Interviewer: What is the target, and where is the site?

Designer: It is the 50S ribosomal protein L19 from Streptococcus, possibly a single domain of it. The site is a group of strands and adjoining loops, mixing hydrophobic and charged residues. All structures and binding effects here are computed predictions, with none measured in a laboratory.

Interviewer: The target sequence is: MKLEINNNIQIDNETEMIHEIHDCQFIEKGSYVYLNYINAEGERVVIKANHEELLMTRFSNPKSVMRFHRETPALVNIPTPLGVQHLITETSHYQFDLSQQRLHINYVLKQTETGDCFANYELRIQWY

The starting design, a 92-residue helical minibinder, is: LSRRIRRLIRKALRLARKKKASPLVKVLIRKMEALAPYLGSEEALEKVEIIVELAEDPTPEDAIVINFLADQVSKMARRARRRANGEPDDDD

A model of the two together, with the target as the first chain:
Amino acid sequence: MKLEINNNIQIDNETEMIHEIHDCQFIEKGSYVYLNYINAEGERVVIKANHEELLMTRFSNPKSVMRFHRETPALVNIPTPLGVQHLITETSHYQFDLSQQRLHINYVLKQTETGDCFANYELRIQWY
Amino acid sequence: LSRRIRRLIRKALRLARKKKASPLVKVLIRKMEALAPYLGSEEALEKVEIIVELAEDPTPEDAIVINFLADQVSKMARRARRRANGEPDDDD
Repeated sequence: MKLEINNNIQIDNETEMIHEIHDCQFIEKGSYVYLNYINAEGERVVIKANHEELLMTRFSNPKSVMRFHRETPALVNIPTPLGVQHLITETSHYQFDLSQQRLHINYVLKQTETGDCFANYELRIQWY
Repeated sequence: LSRRIRRLIRKALRLARKKKASPLVKVLIRKMEALAPYLGSEEALEKVEIIVELAEDPTPEDAIVINFLADQVSKMARRARRRANGEPDDDD
């Protein structure tokens, strides 16, 4: 199967799009789907998702975890050269369509629940 | 501090020139170049160092972190610009 990921990043009047295509394994278990792939760095990535939430785990050292929840802020842990960055996603749109095998998420990234944000992110995931 | 930040910006410009930089690296360089006169704190320097190191060969996840940190640096620079111009410091 193929996995296509589009991440659209909007800051001020600029838009950046990051596009990825990977070979993947798809597993459906309970109310969740699992998408397994190897990224360009040779690291395993697992996407776990249902109608309410998505968890993306990148098995780097230390590992990276991004979480998105339809209704509540969610925790993010991203490794950097100066340590693991702890952030929060705040999701404004969450659509999971298993019949079309698509996920669509609009979110912002914050340091705290009350913090400001400037970037708008759009994540589109499709497997086929 | 300002001298160190200018050195980091020159490094980023050299990286962008040698390789066809990703759109994200181009955004980073534009923001750093425009804001360099107003950046002089250790906090700004640390964020810029992370940005530059990640920008060399960014993963998609690194792109998200770079954009978030660049936004934080922009806020710091705008605050410093307001102070340099004698304006109130209430927008952050």

Each trial is compared with the template, meaning the best design so far. Is I64V, in the binder's helix 4, worth synthesizing for tighter binding?

Designer: The starting design has no reliable placement on the target, so I64's partners are unknown. But no, the variant is predicted to bind worse. It cannot be placed either, leaving the cost of the shorter side chain unexplained.

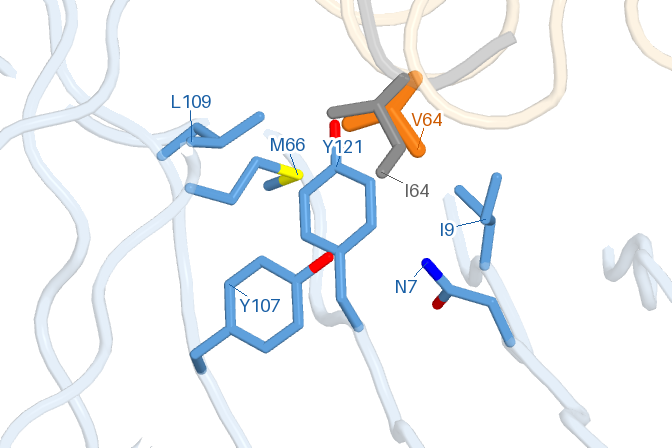
I64V with target I9, M66, L109 and Y121, showing the old side chain in gray, the new in orange and target residues in blue. Throughout, dashed lines are the polar contacts of just the one model drawn; the text counts only contacts that most of the models share.

Interviewer: E46K/K75R reverses a charge in helix 3 and swaps basic residues in helix 4, where neither old residue has known contacts. Is it neutral?

Designer: Yes, it is predicted to be about neutral. How the binder sits remains unresolved, and the template stays.

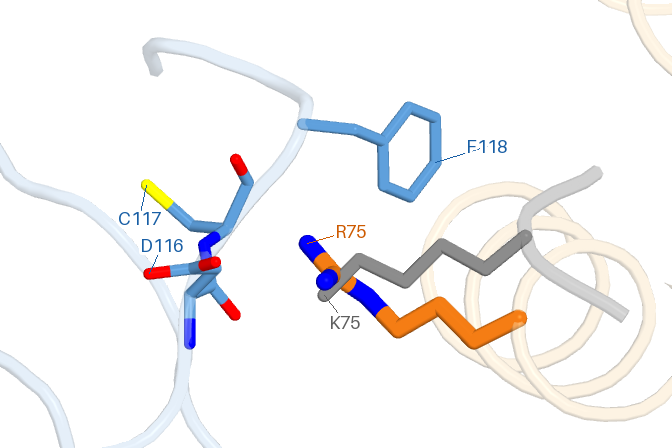
K75R with target D116, C117 and F118.

Interviewer: D71N removes a negative charge from helix 4, again with no known partner. Would one anticipate weaker binding?

Designer: No, comparable binding is expected. Turning the acid into an amide does not settle the binder's position.

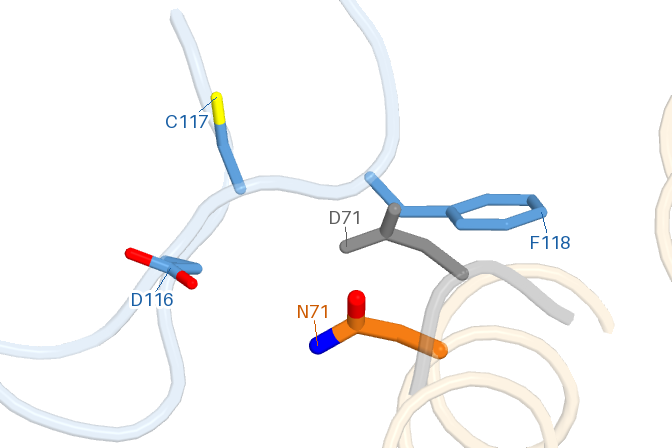
D71N beside target D116, C117 and F118.

Interviewer: Is binding lost with P60K, which replaces a helix 4 proline whose contacts are also unknown?

Designer: Yes, predicted binding declines. Proline may help start this helix, but there is no trustworthy complex to explain the result.

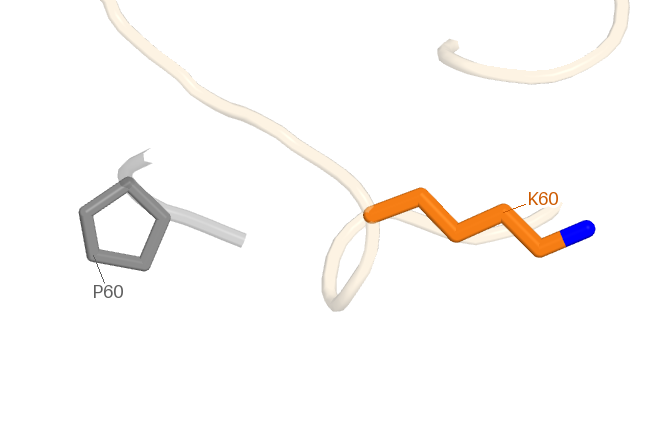
P60K, with the old binder laid onto the new pose and no target residue near enough to draw.

Interviewer: Could D71Y, putting a tyrosine in place of that helix 4 aspartate, cost the binder some grip?

Designer: No, the modelled grip tightens, and this becomes the template. The binder now has a defined position, with Y71 lying against target D116 and F118 and hydrogen-bonding to D116. Since asparagine does not help, the gain probably takes more than removing a charge: tyrosine adds a ring for packing and a hydroxyl for bonding.

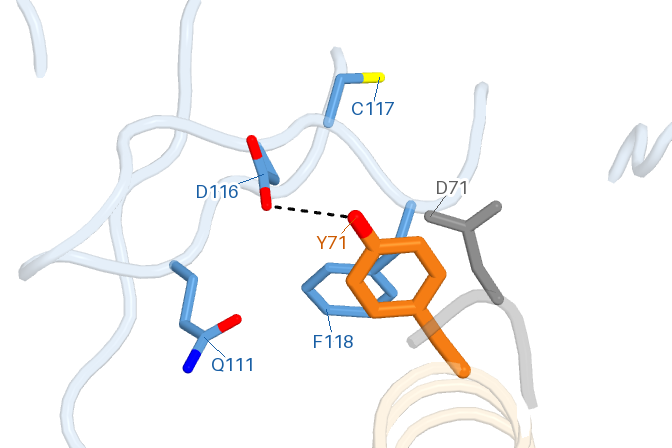
D71Y with target Q111, D116 and F118.

Interviewer: Binder N67, a helical turn away, rests against target I11. Does N67E weaken or strengthen binding?

Designer: It weakens predicted binding greatly, and the placement becomes uncertain again. A charged carboxylate is probably costly to bury beside a hydrophobic isoleucine.

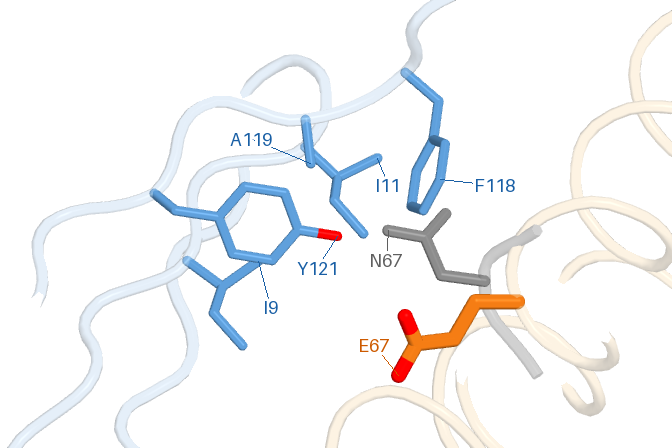
N67E with target I9, I11, F118 and Y121.

Interviewer: Binder Y71 meets target D116 and F118, while K75 forms a salt bridge with that same aspartate. Is Y71F/K75R worth making?

Designer: No, it is expected to bind worse, and it has no dependable position. Phenylalanine lacks tyrosine's hydroxyl, a plausible cause, although this trial cannot separate the two changes.

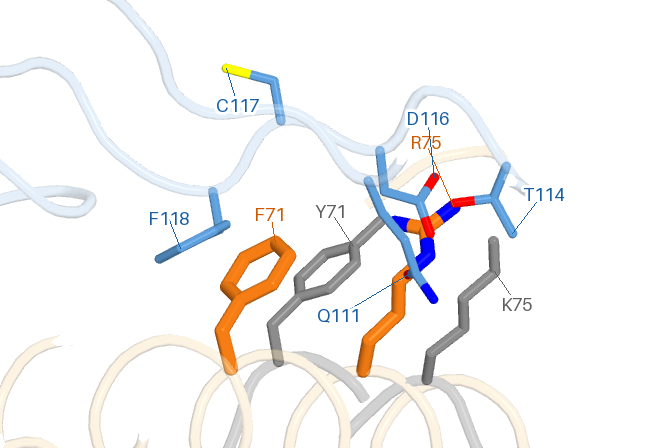
Y71F/K75R with target Q111, D116 and F118.

Interviewer: L24, in helix 2, touches target I11 and E16. Is L24Y/Y71M, which also replaces the tyrosine at target D116 and F118, neutral?

Designer: No, it is predicted to be highly detrimental, with no clear binding arrangement left. Tyrosine may be too bulky at 24, and methionine offers neither ring nor hydroxyl at 71. Either or both could be responsible.

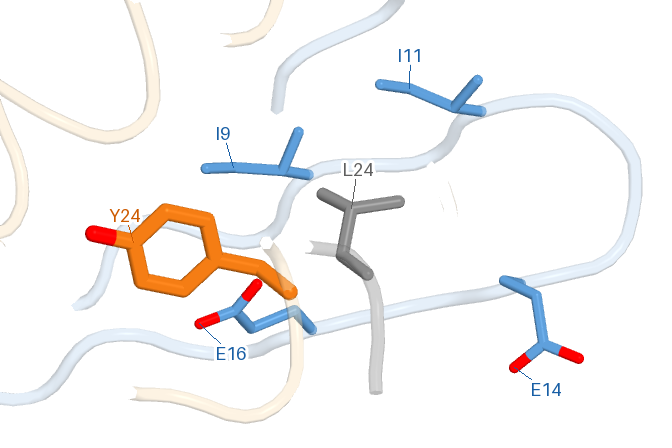
L24Y, with the variant laid onto the earlier design's pose, near target I9, I11, E14 and E16.

Interviewer: L28, also in helix 2, leans on target I11. Would one expect L28I to bind less well?

Designer: No, similar binding is anticipated. I28 meets the same residue, suggesting that either hydrophobic shape serves. The template keeps leucine.

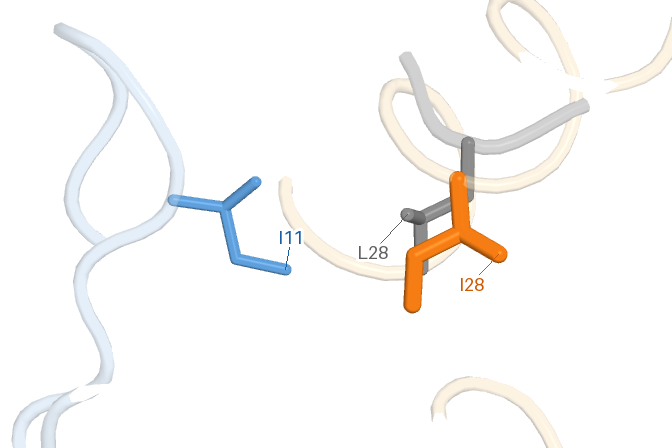
L28I beside target I11.

Interviewer: Is binding lost with N67W, at the binder asparagine that adjoins target I11?

Designer: Yes, computed binding falls, and the binder can no longer be placed reliably. With glutamate also unfavorable, I infer that this spot suits a small, uncharged side chain.

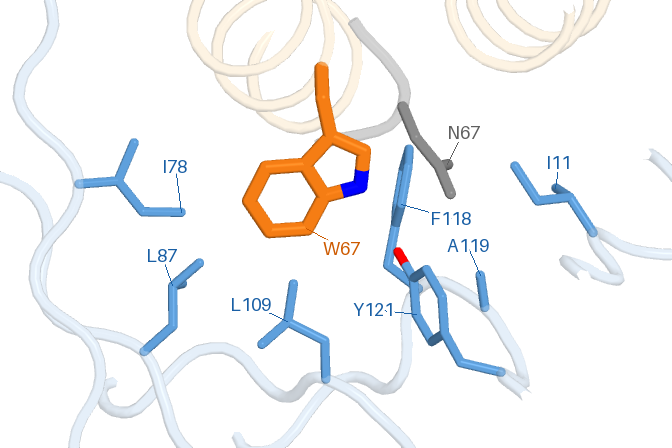
N67W with target I11, L109, F118 and Y121.

Interviewer: D62, early in helix 4, has no consistent contact with the target. Could D62I loosen the grip?

Designer: No, the predicted grip tightens, and D62I joins the template. I62 nestles against target T80, in a loop, where threonine's methyl group offers a plausible hydrophobic partner. The binder also shifts: its L24, V27 and L28 gain contacts with target Y121, E16 and F118 respectively. Meanwhile, binder S22 and L24 let go of target E16, and binder I50 leaves target P81. The benefit may therefore extend beyond the new isoleucine contact.

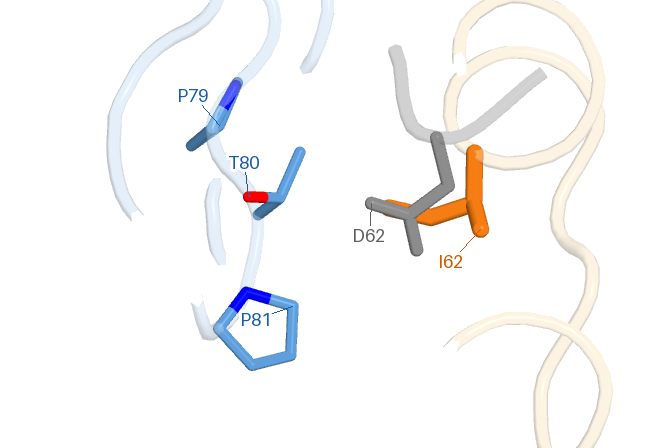
D62I, with the old binder laid onto the new pose, beside target P79, T80 and P81.

Interviewer: F68, in helix 4, contacts target L87, L109, K110, Q111, D116 and F118. Does F68M weaken or strengthen binding?

Designer: It strengthens modelled binding by a large margin and is carried forward. M68 fits against target Q85, L87, Q111 and F118. In helix 2, S22 and the backbone of L24 hydrogen-bond to target E16, and L24 reaches target E14, while the helix 2 contacts gained with D62I disappear. A slimmer, flexible side chain may let both helices seat better than the rigid ring allows.

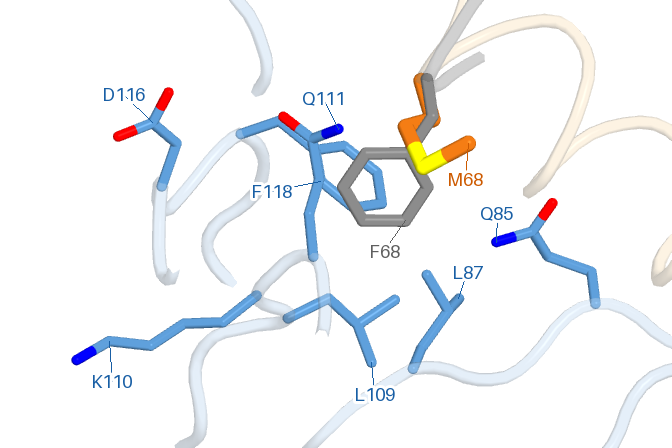
F68M with target Q85, L87, Q111 and F118.

Interviewer: P23, in helix 2, sits against target E16. Is P23R worth synthesizing?

Designer: Probably not, as predicted binding looks unchanged. R23 hydrogen-bonds to the backbone of target T15, and its own backbone bonds to E16, but binder S22 loses its bond to that glutamate. The exchange may roughly cancel out, and the template stays.

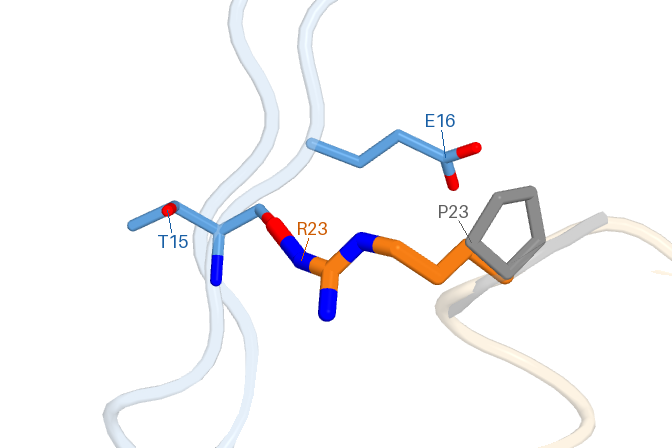
P23R with target T15 and E16.

Interviewer: Is M68W neutral, replacing the methionine that touches target Q85, L87, Q111 and F118?

Designer: No, the prediction is strongly detrimental. W68 keeps target Q111 and F118 but loses Q85 and L87, and binder Q72 loses its hydrogen bond to Q111. Both aromatic residues trail methionine here, which suggests that the space accommodates rigid bulk poorly.

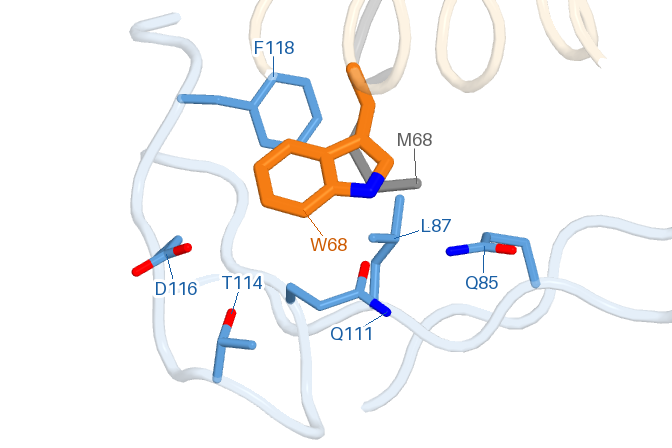
M68W with target Q85, L87, Q111 and F118.

Interviewer: Binder L24 now contacts target I9, I11, E14 and E16, and L54, in helix 3, touches target T80. Would one anticipate weaker binding from L24I/L54F?

Designer: Yes, much weaker binding is predicted. I24 keeps those contacts and the backbone bond, even adding target T15, while F54 moves to target P81. Binder E53 loses target L82, and binder Y71 loses target I11. Altered branching or the larger ring may disturb the seating, but the contacts do not clearly explain so large a drop, and neither change can be blamed alone.

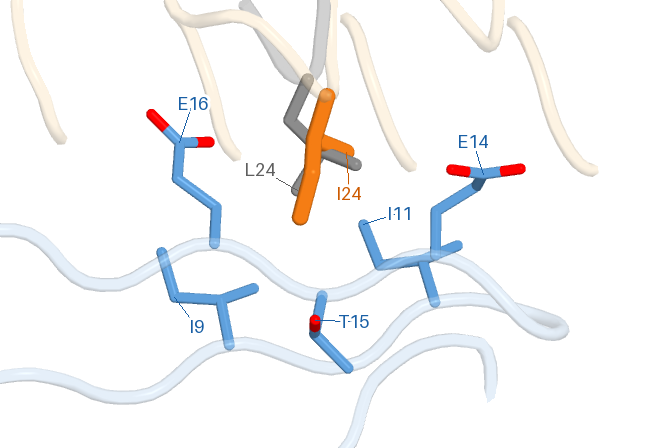
L24I with target I9, I11, E14, T15 and E16.

Interviewer: Binder K75 pairs with target D116. Is binding lost with K75R alone?

Designer: No, it is preserved in the prediction. Arginine makes the same salt bridge, so either positive side chain seems adequate, and lysine stays. This points toward Y71F as the trouble in Y71F/K75R, though that trial uses an earlier template.

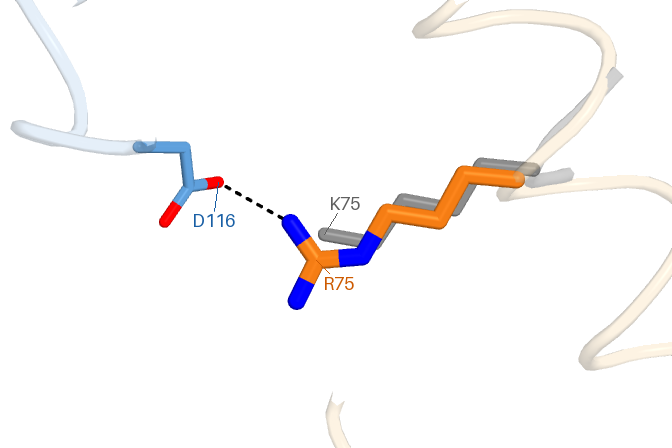
K75R beside target D116.

Interviewer: P23R/S74L changes the proline against target E16 and a helix 4 serine that only grazes target D12. Could it cost some grip?

Designer: No, the computed grip tightens, and both changes are kept. R23 again bonds to target T15 and E16, while L74 still only brushes D12. Binder L24 gains target T15, binder S22 loses its bond to E16, and binder Y71 loses contact with D12. Since P23R alone is neutral on this template, S74L appears to matter, by itself or together with it. Its contacts do not show why, though leucine favors a helix more than serine does.

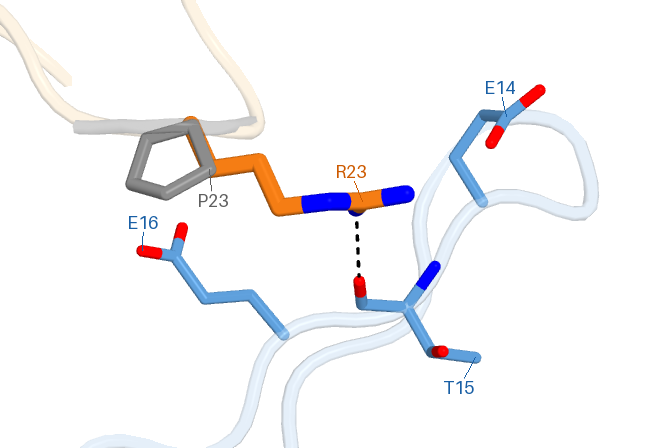
P23R with target E14, T15 and E16.

Interviewer: Which design is best overall?

Designer: The one carrying P23R/D62I/F68M/D71Y/S74L. It is predicted to bind far better than the start, with a confidently modelled interface. Its sequence is: LSRRIRRLIRKALRLARKKKASRLVKVLIRKMEALAPYLGSEEALEKVEIIVELAEDPTPEIAIVINMLAYQVLKMARRARRRANGEPDDDD

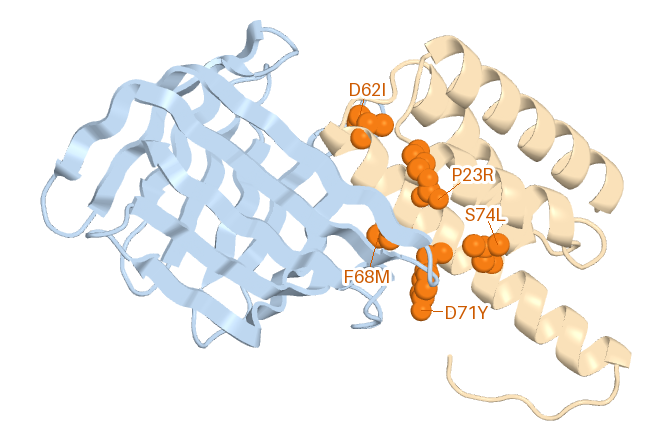
The whole final complex, with the target pale blue, the binder pale orange and side chains that differ from the start as orange spheres.

Interviewer: What does this target want from a binder?

Designer: The predictions favor a largely hydrophobic center on helix 4. That means flexible methionine at 68 against target Q85, Q111 and F118, and isoleucine at 62 against target T80, with binder I64 and V65 covering target I78. They favor small, neutral asparagine at 67 and tyrosine at 71 against target F118, although the tyrosine's hydrogen bond is not evident in the final model. Helix 2 adds leucine at 24 along the target's I9 to E16 stretch, and leucine or isoleucine at 28 against target I11. Helix 3 meets target L82 through I50 and E53.

Around that center, the favored design matches charges: binder K31 with target D12 and E14, binder R78 with target D12, binder E61 with target R58, and lysine or arginine at 75 with target D116. Binder R23 and Q72 add hydrogen bonds, and R23 is favored in company with L74. Several of these positions are never varied, so their roles rest on the modelled structure alone.

The predictions argue against aromatic bulk at 68, glutamate or tryptophan at 67, aspartate at 62 or 71, valine at 64 and lysine at 60. Replacing L24, L54 or Y71 also looks risky, although that evidence comes from paired changes.